A binder for this site on the HtrA protease/chaperone from Rubrobacteraceae has to deal with mixed chemistry. Arginines and acidic side chains share the surface with exposed backbone and a hydrophobic stretch of strand, and any polar group that loses its water on binding needs a new partner.

The target sequence is: MPSEVAWRVAGALEERGSVKRGYLGILSQPVHLPSAQSAGLGEGRGGLLVVGVEDGSPAGKGGMLLGDILVSLDATPVADTDELQALLTGGRVGREVPVDVVRGGELQTLRVTIGERG

The starting binder, a nanobody, is: QVQLVESGGGLVQSGDSLRLSCTASGRTFSNYNMGWYRQAPGKRRELVADIFTGGGTIYADSVKGRFTISRDNTKDTVYLQMNSLKPEDTAVYYCNAFTDFYPPDYWGKGTQVTVSS

Residues are numbered sequentially along each chain, not by an antibody scheme. Every structure here, and every gain, loss or lack of change, is a computational estimate and not a measurement. Each design adds a mutation to the best design so far, called the reference.

In the starting model, the binder's CDR2 lies against the target helix carrying Asp82, Gln85, Ala86 and Thr89. CDR3 sets Phe101 against target Ile26, Leu27, Gly52, Val53 and Glu54. Binder Tyr37 and Asp50 make polar contacts with target Arg21, while several CDR3 residues surround target Arg117.

With histidine in place of Asp105 in the binder's CDR3, predicted binding is greatly reduced. The aspartate forms a salt bridge with target Arg117, whereas the mutant cannot be placed reliably on the target. Histidine is mostly neutral, so the loss of a negative partner for the arginine is a likely cause.

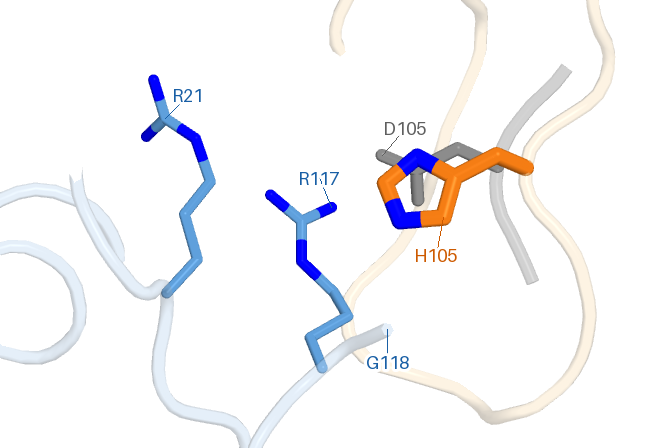
Histidine (orange) in place of binder Asp105 (gray), with target Arg21, Arg117 and Gly118 in blue. The close-ups each come from a single predicted structure, whose polar contacts are dashed; the discussion ignores those that don't recur across predictions.

Lysine in place of Phe52, in CDR2, makes the modelled interaction much weaker. The phenyl ring rests on target Asp82, Gln85 and Ala86, and without it no dependable pose emerges. Although lysine could in principle pair with the aspartate, this face of the helix appears to suit a broad nonpolar cover better than a flexible charged chain.

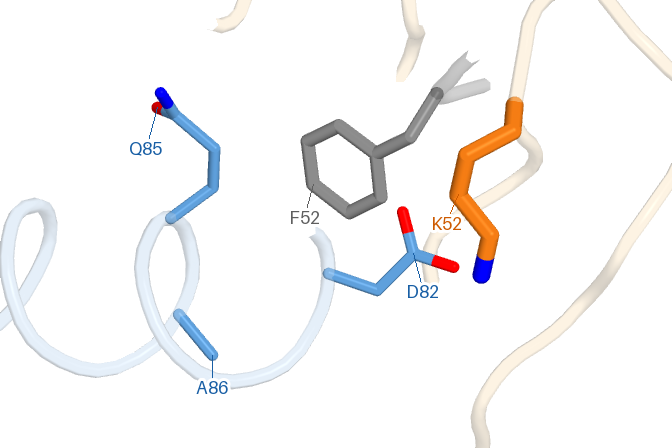
Lysine in place of binder Phe52, beside target Asp82, Gln85 and Ala86.

A design with phenylalanine in place of Asp100, in CDR3, underperforms badly in silico. The aspartate lies against target Gln85 and hydrogen bonds to it; the mutant's placement is uncertain. Phenylalanine both removes that bonding capacity and adds bulk, and either could be responsible.

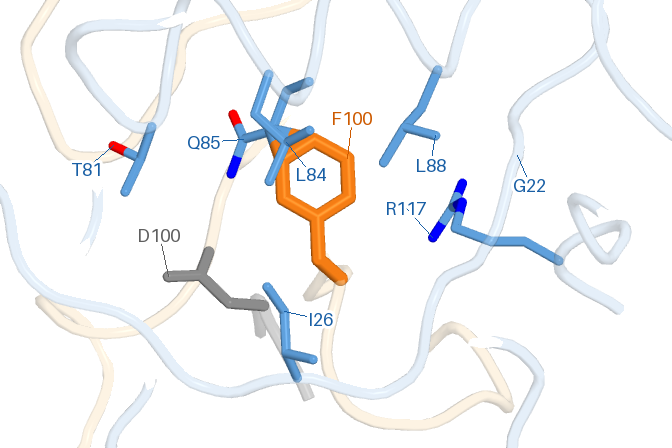
Phenylalanine in place of binder Asp100, with nearby target residues including Ile26, Leu84, Gln85 and Leu88.

Glycine in place of Asn96, at the base of CDR3, sharply reduces predicted binding. The asparagine only grazes target Arg21, so direct contact does little to explain why the mutant has no well-defined pose. Glycine may loosen the loop that presents the other CDR3 residues. The starting design remains the reference.

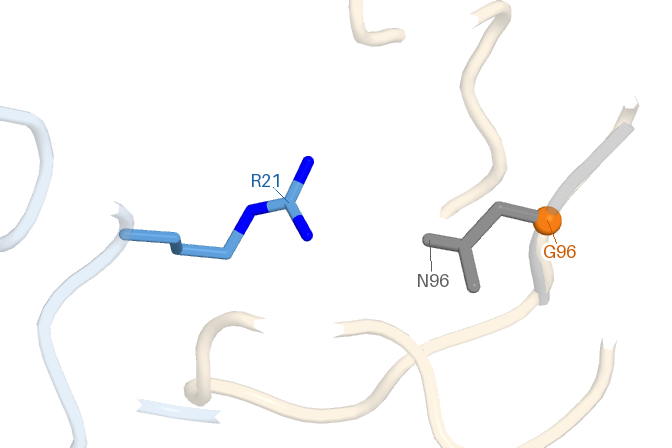
Glycine in place of binder Asn96 near target Arg21, with the variant laid onto the earlier design's pose.

With lysine in place of Gly56, in CDR2, the modelled interaction gets stronger. The backbone hydrogen bond to target Asp82 survives, and the new side chain lies against target Asp82 and Ala86. Lysine's long hydrocarbon stem plausibly adds coverage of the helix, and its charge suits an acidic neighbour, though no salt bridge appears.

Elsewhere, binder Asp100 trades its hydrogen bond to target Gln85 for bonds to the backbone of target Leu24 and Gly25, and also rests against that leucine. Packing is lost between binder Tyr37 and target Arg21, and between binder Phe98 and target Arg117. The gain may therefore not be purely local. This design becomes the reference, and Lys56 is carried forward.

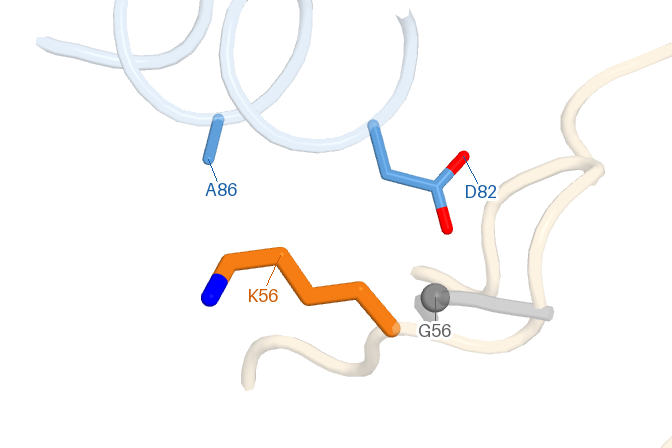
Lysine in place of binder Gly56, beside target Asp82 and Ala86.

Arginine in place of Tyr102, in CDR3, leaves predicted binding essentially unchanged. Both residues hydrogen bond through their backbone to target Arg117, and the arginine adds packing and a salt bridge with target Glu54. The pose also shifts: binder Phe98 regains target Arg117, binder Asp100 moves from target Leu24 back to Gln85, and binder Ile58 leaves target Ala86. These exchanges may cancel out, or the new ion pair may barely repay the cost of shedding water. The reference keeps Tyr102.

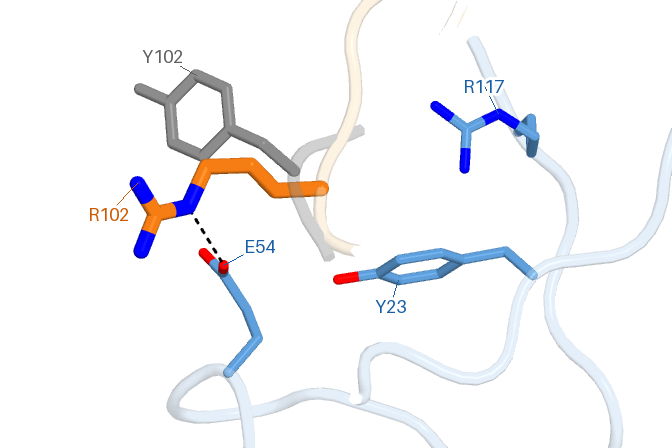
Arginine in place of binder Tyr102, with target Tyr23, Glu54 and Arg117.

Valine in place of Asp100 weakens the modelled interaction severely. In the reference, this aspartate hydrogen bonds to the backbone of target Leu24, Gly25 and Ile26, while the valine design yields no trustworthy pose. Valine is similar in size but cannot accept hydrogen bonds through its side chain, which suggests that polarity matters here and that compactness is not enough.

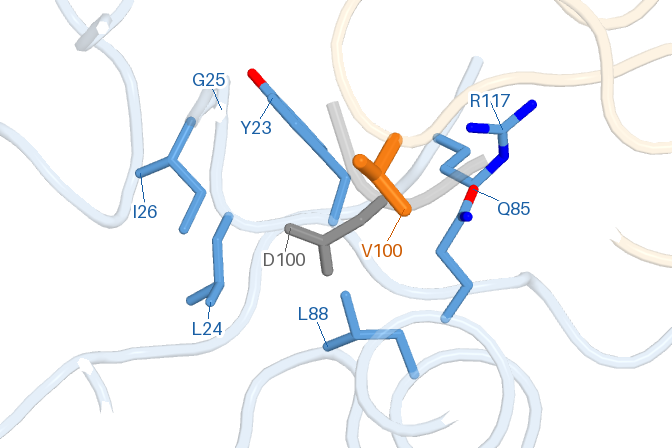
Valine in place of binder Asp100, with target residues including Leu24, Gly25, Ile26 and Gln85.

Putting asparagine in place of Gly54, in CDR2, greatly reduces predicted binding. The glycine backbone hydrogen bonds to target Asp82, and the mutant finds no settled position. This turn may need glycine's conformational freedom, or there may be no room for a side chain so close to the helix.

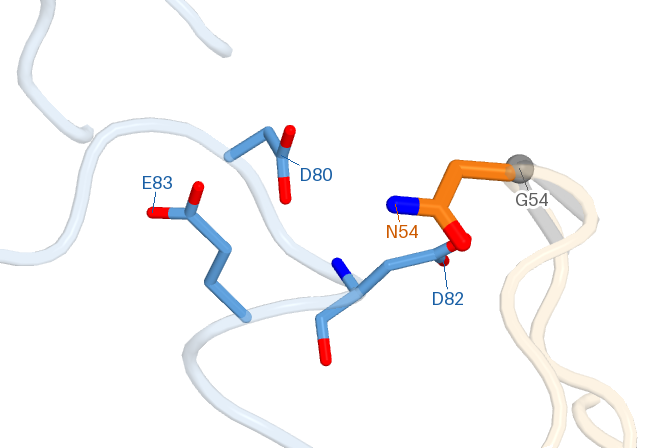
Asparagine in place of binder Gly54 near target Asp80, Asp82 and Glu83, with the variant laid onto the earlier design's pose.

With tyrosine in place of Asp100, the design falls far behind the reference in silico. The aspartate's bonds to the target backbone from Leu24 to Ile26 give way to a complex too uncertain to interpret. Tyrosine can hydrogen bond, but its hydroxyl sits at the far end of a large ring, probably out of position to stand in for a short carboxylate.

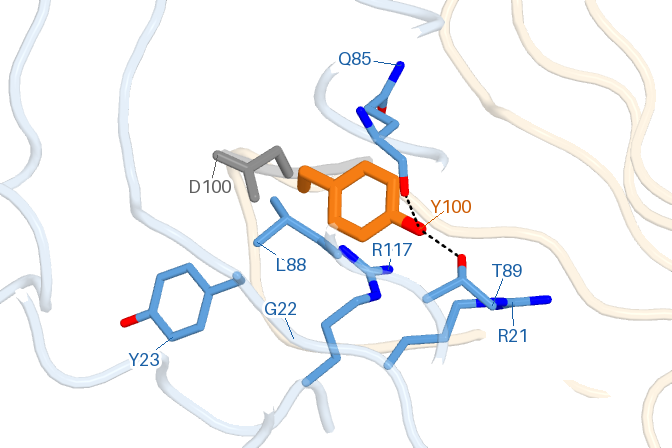
Tyrosine in place of binder Asp100, with target residues including Arg21, Tyr23, Gln85 and Arg117.

Threonine in place of Asp100 gives a much weaker modelled interaction. Here the contacts can be read: threonine keeps the backbone-to-backbone bond with target Gly25 and a hydrogen bond to the backbone of target Ile26, and it leans on target Gln85. It lacks the aspartate's contacts with target Leu24 and its side-chain bond to target Gly25. Target Arg21 gains packing from binder Tyr37 and a salt bridge from binder Asp105, but these do not compensate. A hydroxyl seems to do only part of the carboxylate's job, and Asp100 stays.

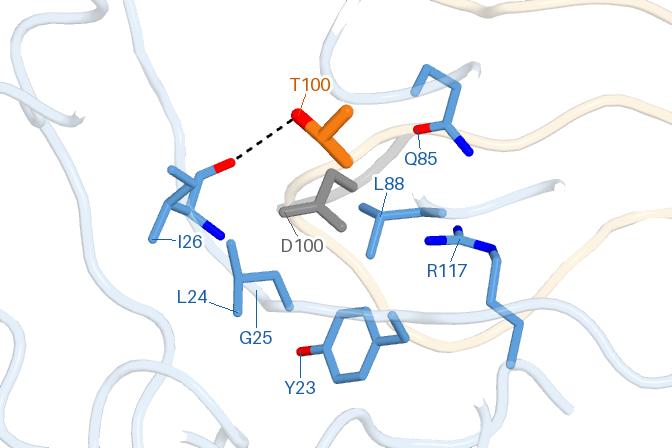
Threonine in place of binder Asp100, with target residues including Leu24, Gly25, Ile26 and Gln85.

Leucine in place of Tyr32, in CDR1, improves predicted binding. Neither residue is in steady contact with the target, so the effect is presumably indirect, perhaps through the way CDR1 supports CDR3. Binder Phe98 recovers its packing against target Arg117, and binder Asp100 leaves target Leu24 to touch and hydrogen bond with target Gln85. Binder Ile58 loses contact with target Ala86. The same shifts accompany arginine at binder position 102 without a gain, so they are not a full explanation. The reference now carries Leu32 and Lys56.

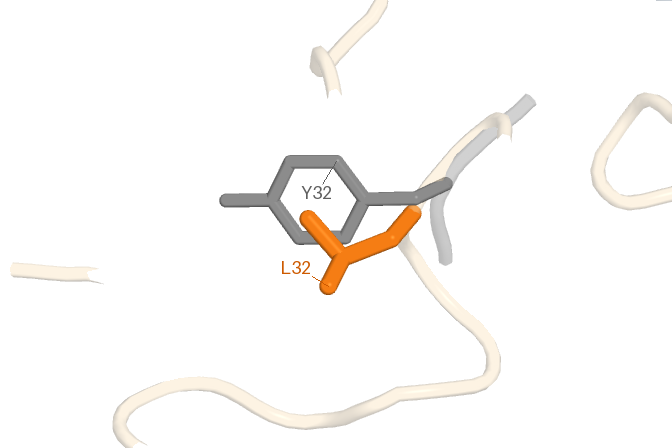
Leucine in place of binder Tyr32, with no target residue close enough to be drawn.

A design with histidine in place of Tyr102 performs about as well as this reference in silico. The tyrosine here rests against target Glu54; histidine gives up that contact but retains the backbone hydrogen bond to target Arg117. Tyrosine, arginine and histidine all keep that bond, suggesting that the backbone matters more than the side chain at this position. The mutation is not carried forward.

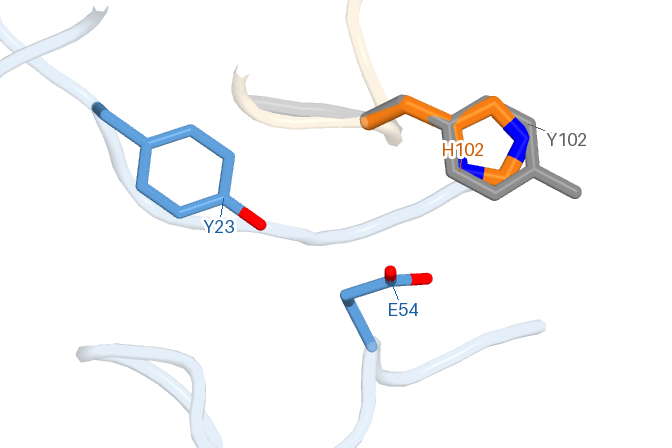
Histidine in place of binder Tyr102, beside target Tyr23 and Glu54.

With alanine in place of Phe98, in CDR3, predicted binding drops steeply. The ring lies against target Arg21 and Arg117, which alanine's methyl group scarcely reaches. Binder Ile58 also moves from target Thr89 to Ala86, and binder Phe101 picks up target Gly25. Aromatic faces pair well with arginine's flat guanidinium group and aliphatic stem, so the missing ring surface is the likeliest reason for the loss.

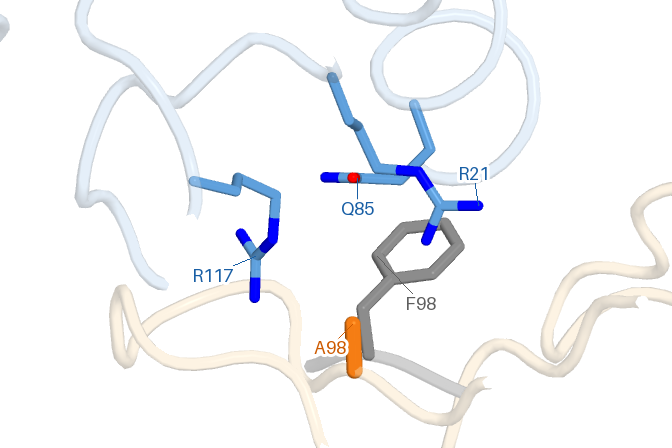
Alanine in place of binder Phe98, with target Arg21, Gln85 and Arg117.

Tyrosine in place of Asp100, now in the reference that includes Leu32, again makes the modelled interaction far weaker. The aspartate in this background touches and hydrogen bonds to target Gln85, and the mutant has no credible pose. The preference for aspartate thus holds whether the model pairs it with that glutamine or with the target backbone.

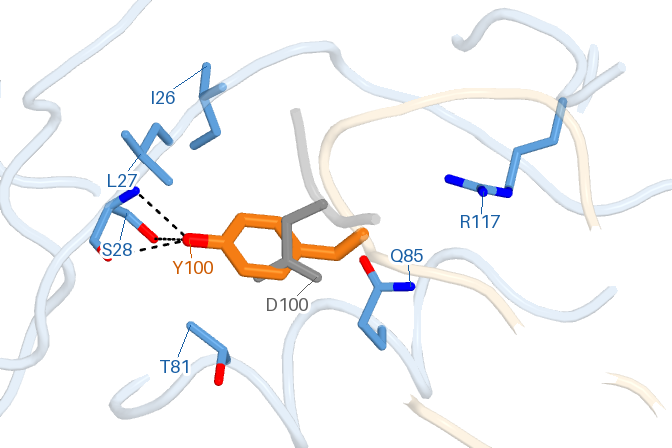
Tyrosine in place of binder Asp100, with target residues including Ile26, Leu27, Thr81 and Gln85.

Aspartate in place of Asn96 reduces predicted binding. In this reference the asparagine hydrogen bonds to target Arg21, and aspartate turns that contact into a salt bridge. The same arginine also gains packing from binder Tyr37 and a salt bridge from binder Asp105, so the contacts alone do not explain the decline. One possibility is that another carboxylate, near an arginine already paired with binder Asp50, costs more in repulsion and lost hydration than it returns. Together with the glycine result, this points to a neutral polar side chain at the base of the loop.

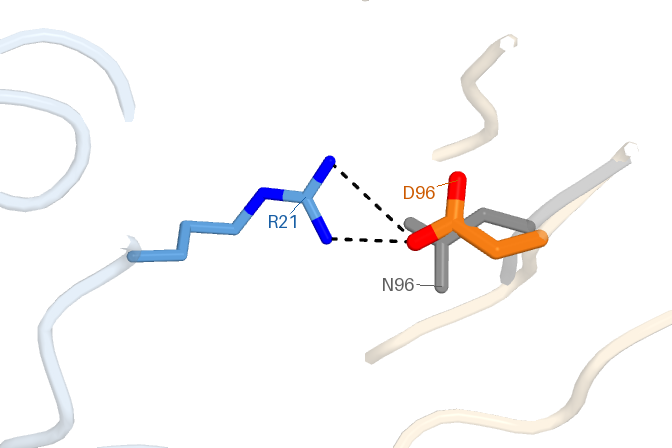
Aspartate in place of binder Asn96 near target Arg21, with the old binder laid onto the new pose.

The design with tyrosine in place of Pro104, in CDR3, outperforms the reference in silico. Proline only brushes target Arg117 and Gly118, and tyrosine makes just a glancing contact with that arginine. Elsewhere, binder Ile58 regains target Ala86, while binder Asn96 loses its hydrogen bond to target Arg21. These contacts offer no clear cause, although removing proline's backbone constraint might let the loop settle more comfortably. Tyr104 joins Leu32 and Lys56 in the reference.

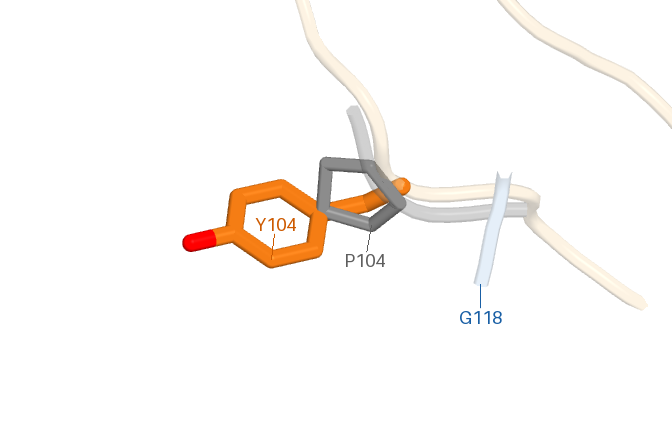
Tyrosine in place of binder Pro104, near target Gly118.

With arginine in place of Gly55, in CDR2, the modelled interaction stays about the same. The backbone hydrogen bond to target Asp82 persists, and binder Asp105 gains packing against target Arg117. The new side chain forms no salt bridge despite the nearby acid, so it appears to be tolerated without contributing. The reference keeps Gly55.

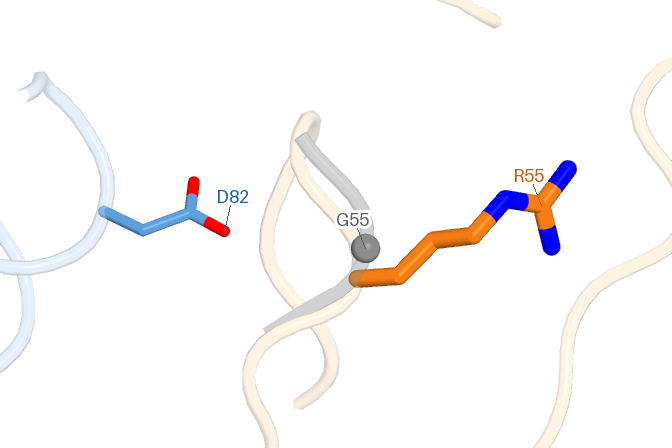
Arginine in place of binder Gly55, beside target Asp82.

The best design overall has leucine in place of Tyr32, lysine in place of Gly56 and tyrosine in place of Pro104. Its predicted binding is greatly improved over the start, and its interface is modelled with confidence.

Its sequence is: QVQLVESGGGLVQSGDSLRLSCTASGRTFSNLNMGWYRQAPGKRRELVADIFTGGKTIYADSVKGRFTISRDNTKDTVYLQMNSLKPEDTAVYYCNAFTDFYPYDYWGKGTQVTVSS

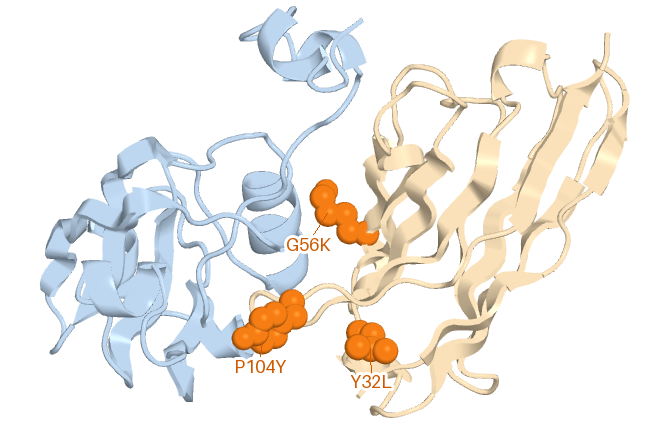
The whole final complex, with the target in pale blue, the binder in pale orange and the side chains that differ from the start as orange spheres.

The predictions favor a binder that meets target Arg21 and Arg117 with both an aromatic ring and well-placed acids. Binder Phe98 lies against both, Asp105 pairs with target Arg117, and Asp50 pairs with target Arg21. Binder position 100 calls for aspartate, which does far better in silico than phenylalanine, tyrosine, valine or threonine. Binder Phe101 covers the hydrophobic strand residues, although its role, like those of Asp50 and Tyr37, rests on modelled contacts alone and is untested by mutation.

Along the target helix, the predictions favor an aromatic residue at binder position 52, glycine at 54 and lysine at 56, with the CDR2 backbone hydrogen bonding to target Asp82. Binder positions 55 and 102 accept the substitutions tried without a clear benefit, while Leu32 and Tyr104 show that residues with little or no target contact can still improve predicted binding. The changes to avoid are losing the rings at binder positions 52 and 98, replacing the aspartates at 100 and 105, putting asparagine at 54, and exchanging Asn96 for glycine or an acid. An extra salt bridge in the model is not, by itself, a reason to keep a mutation.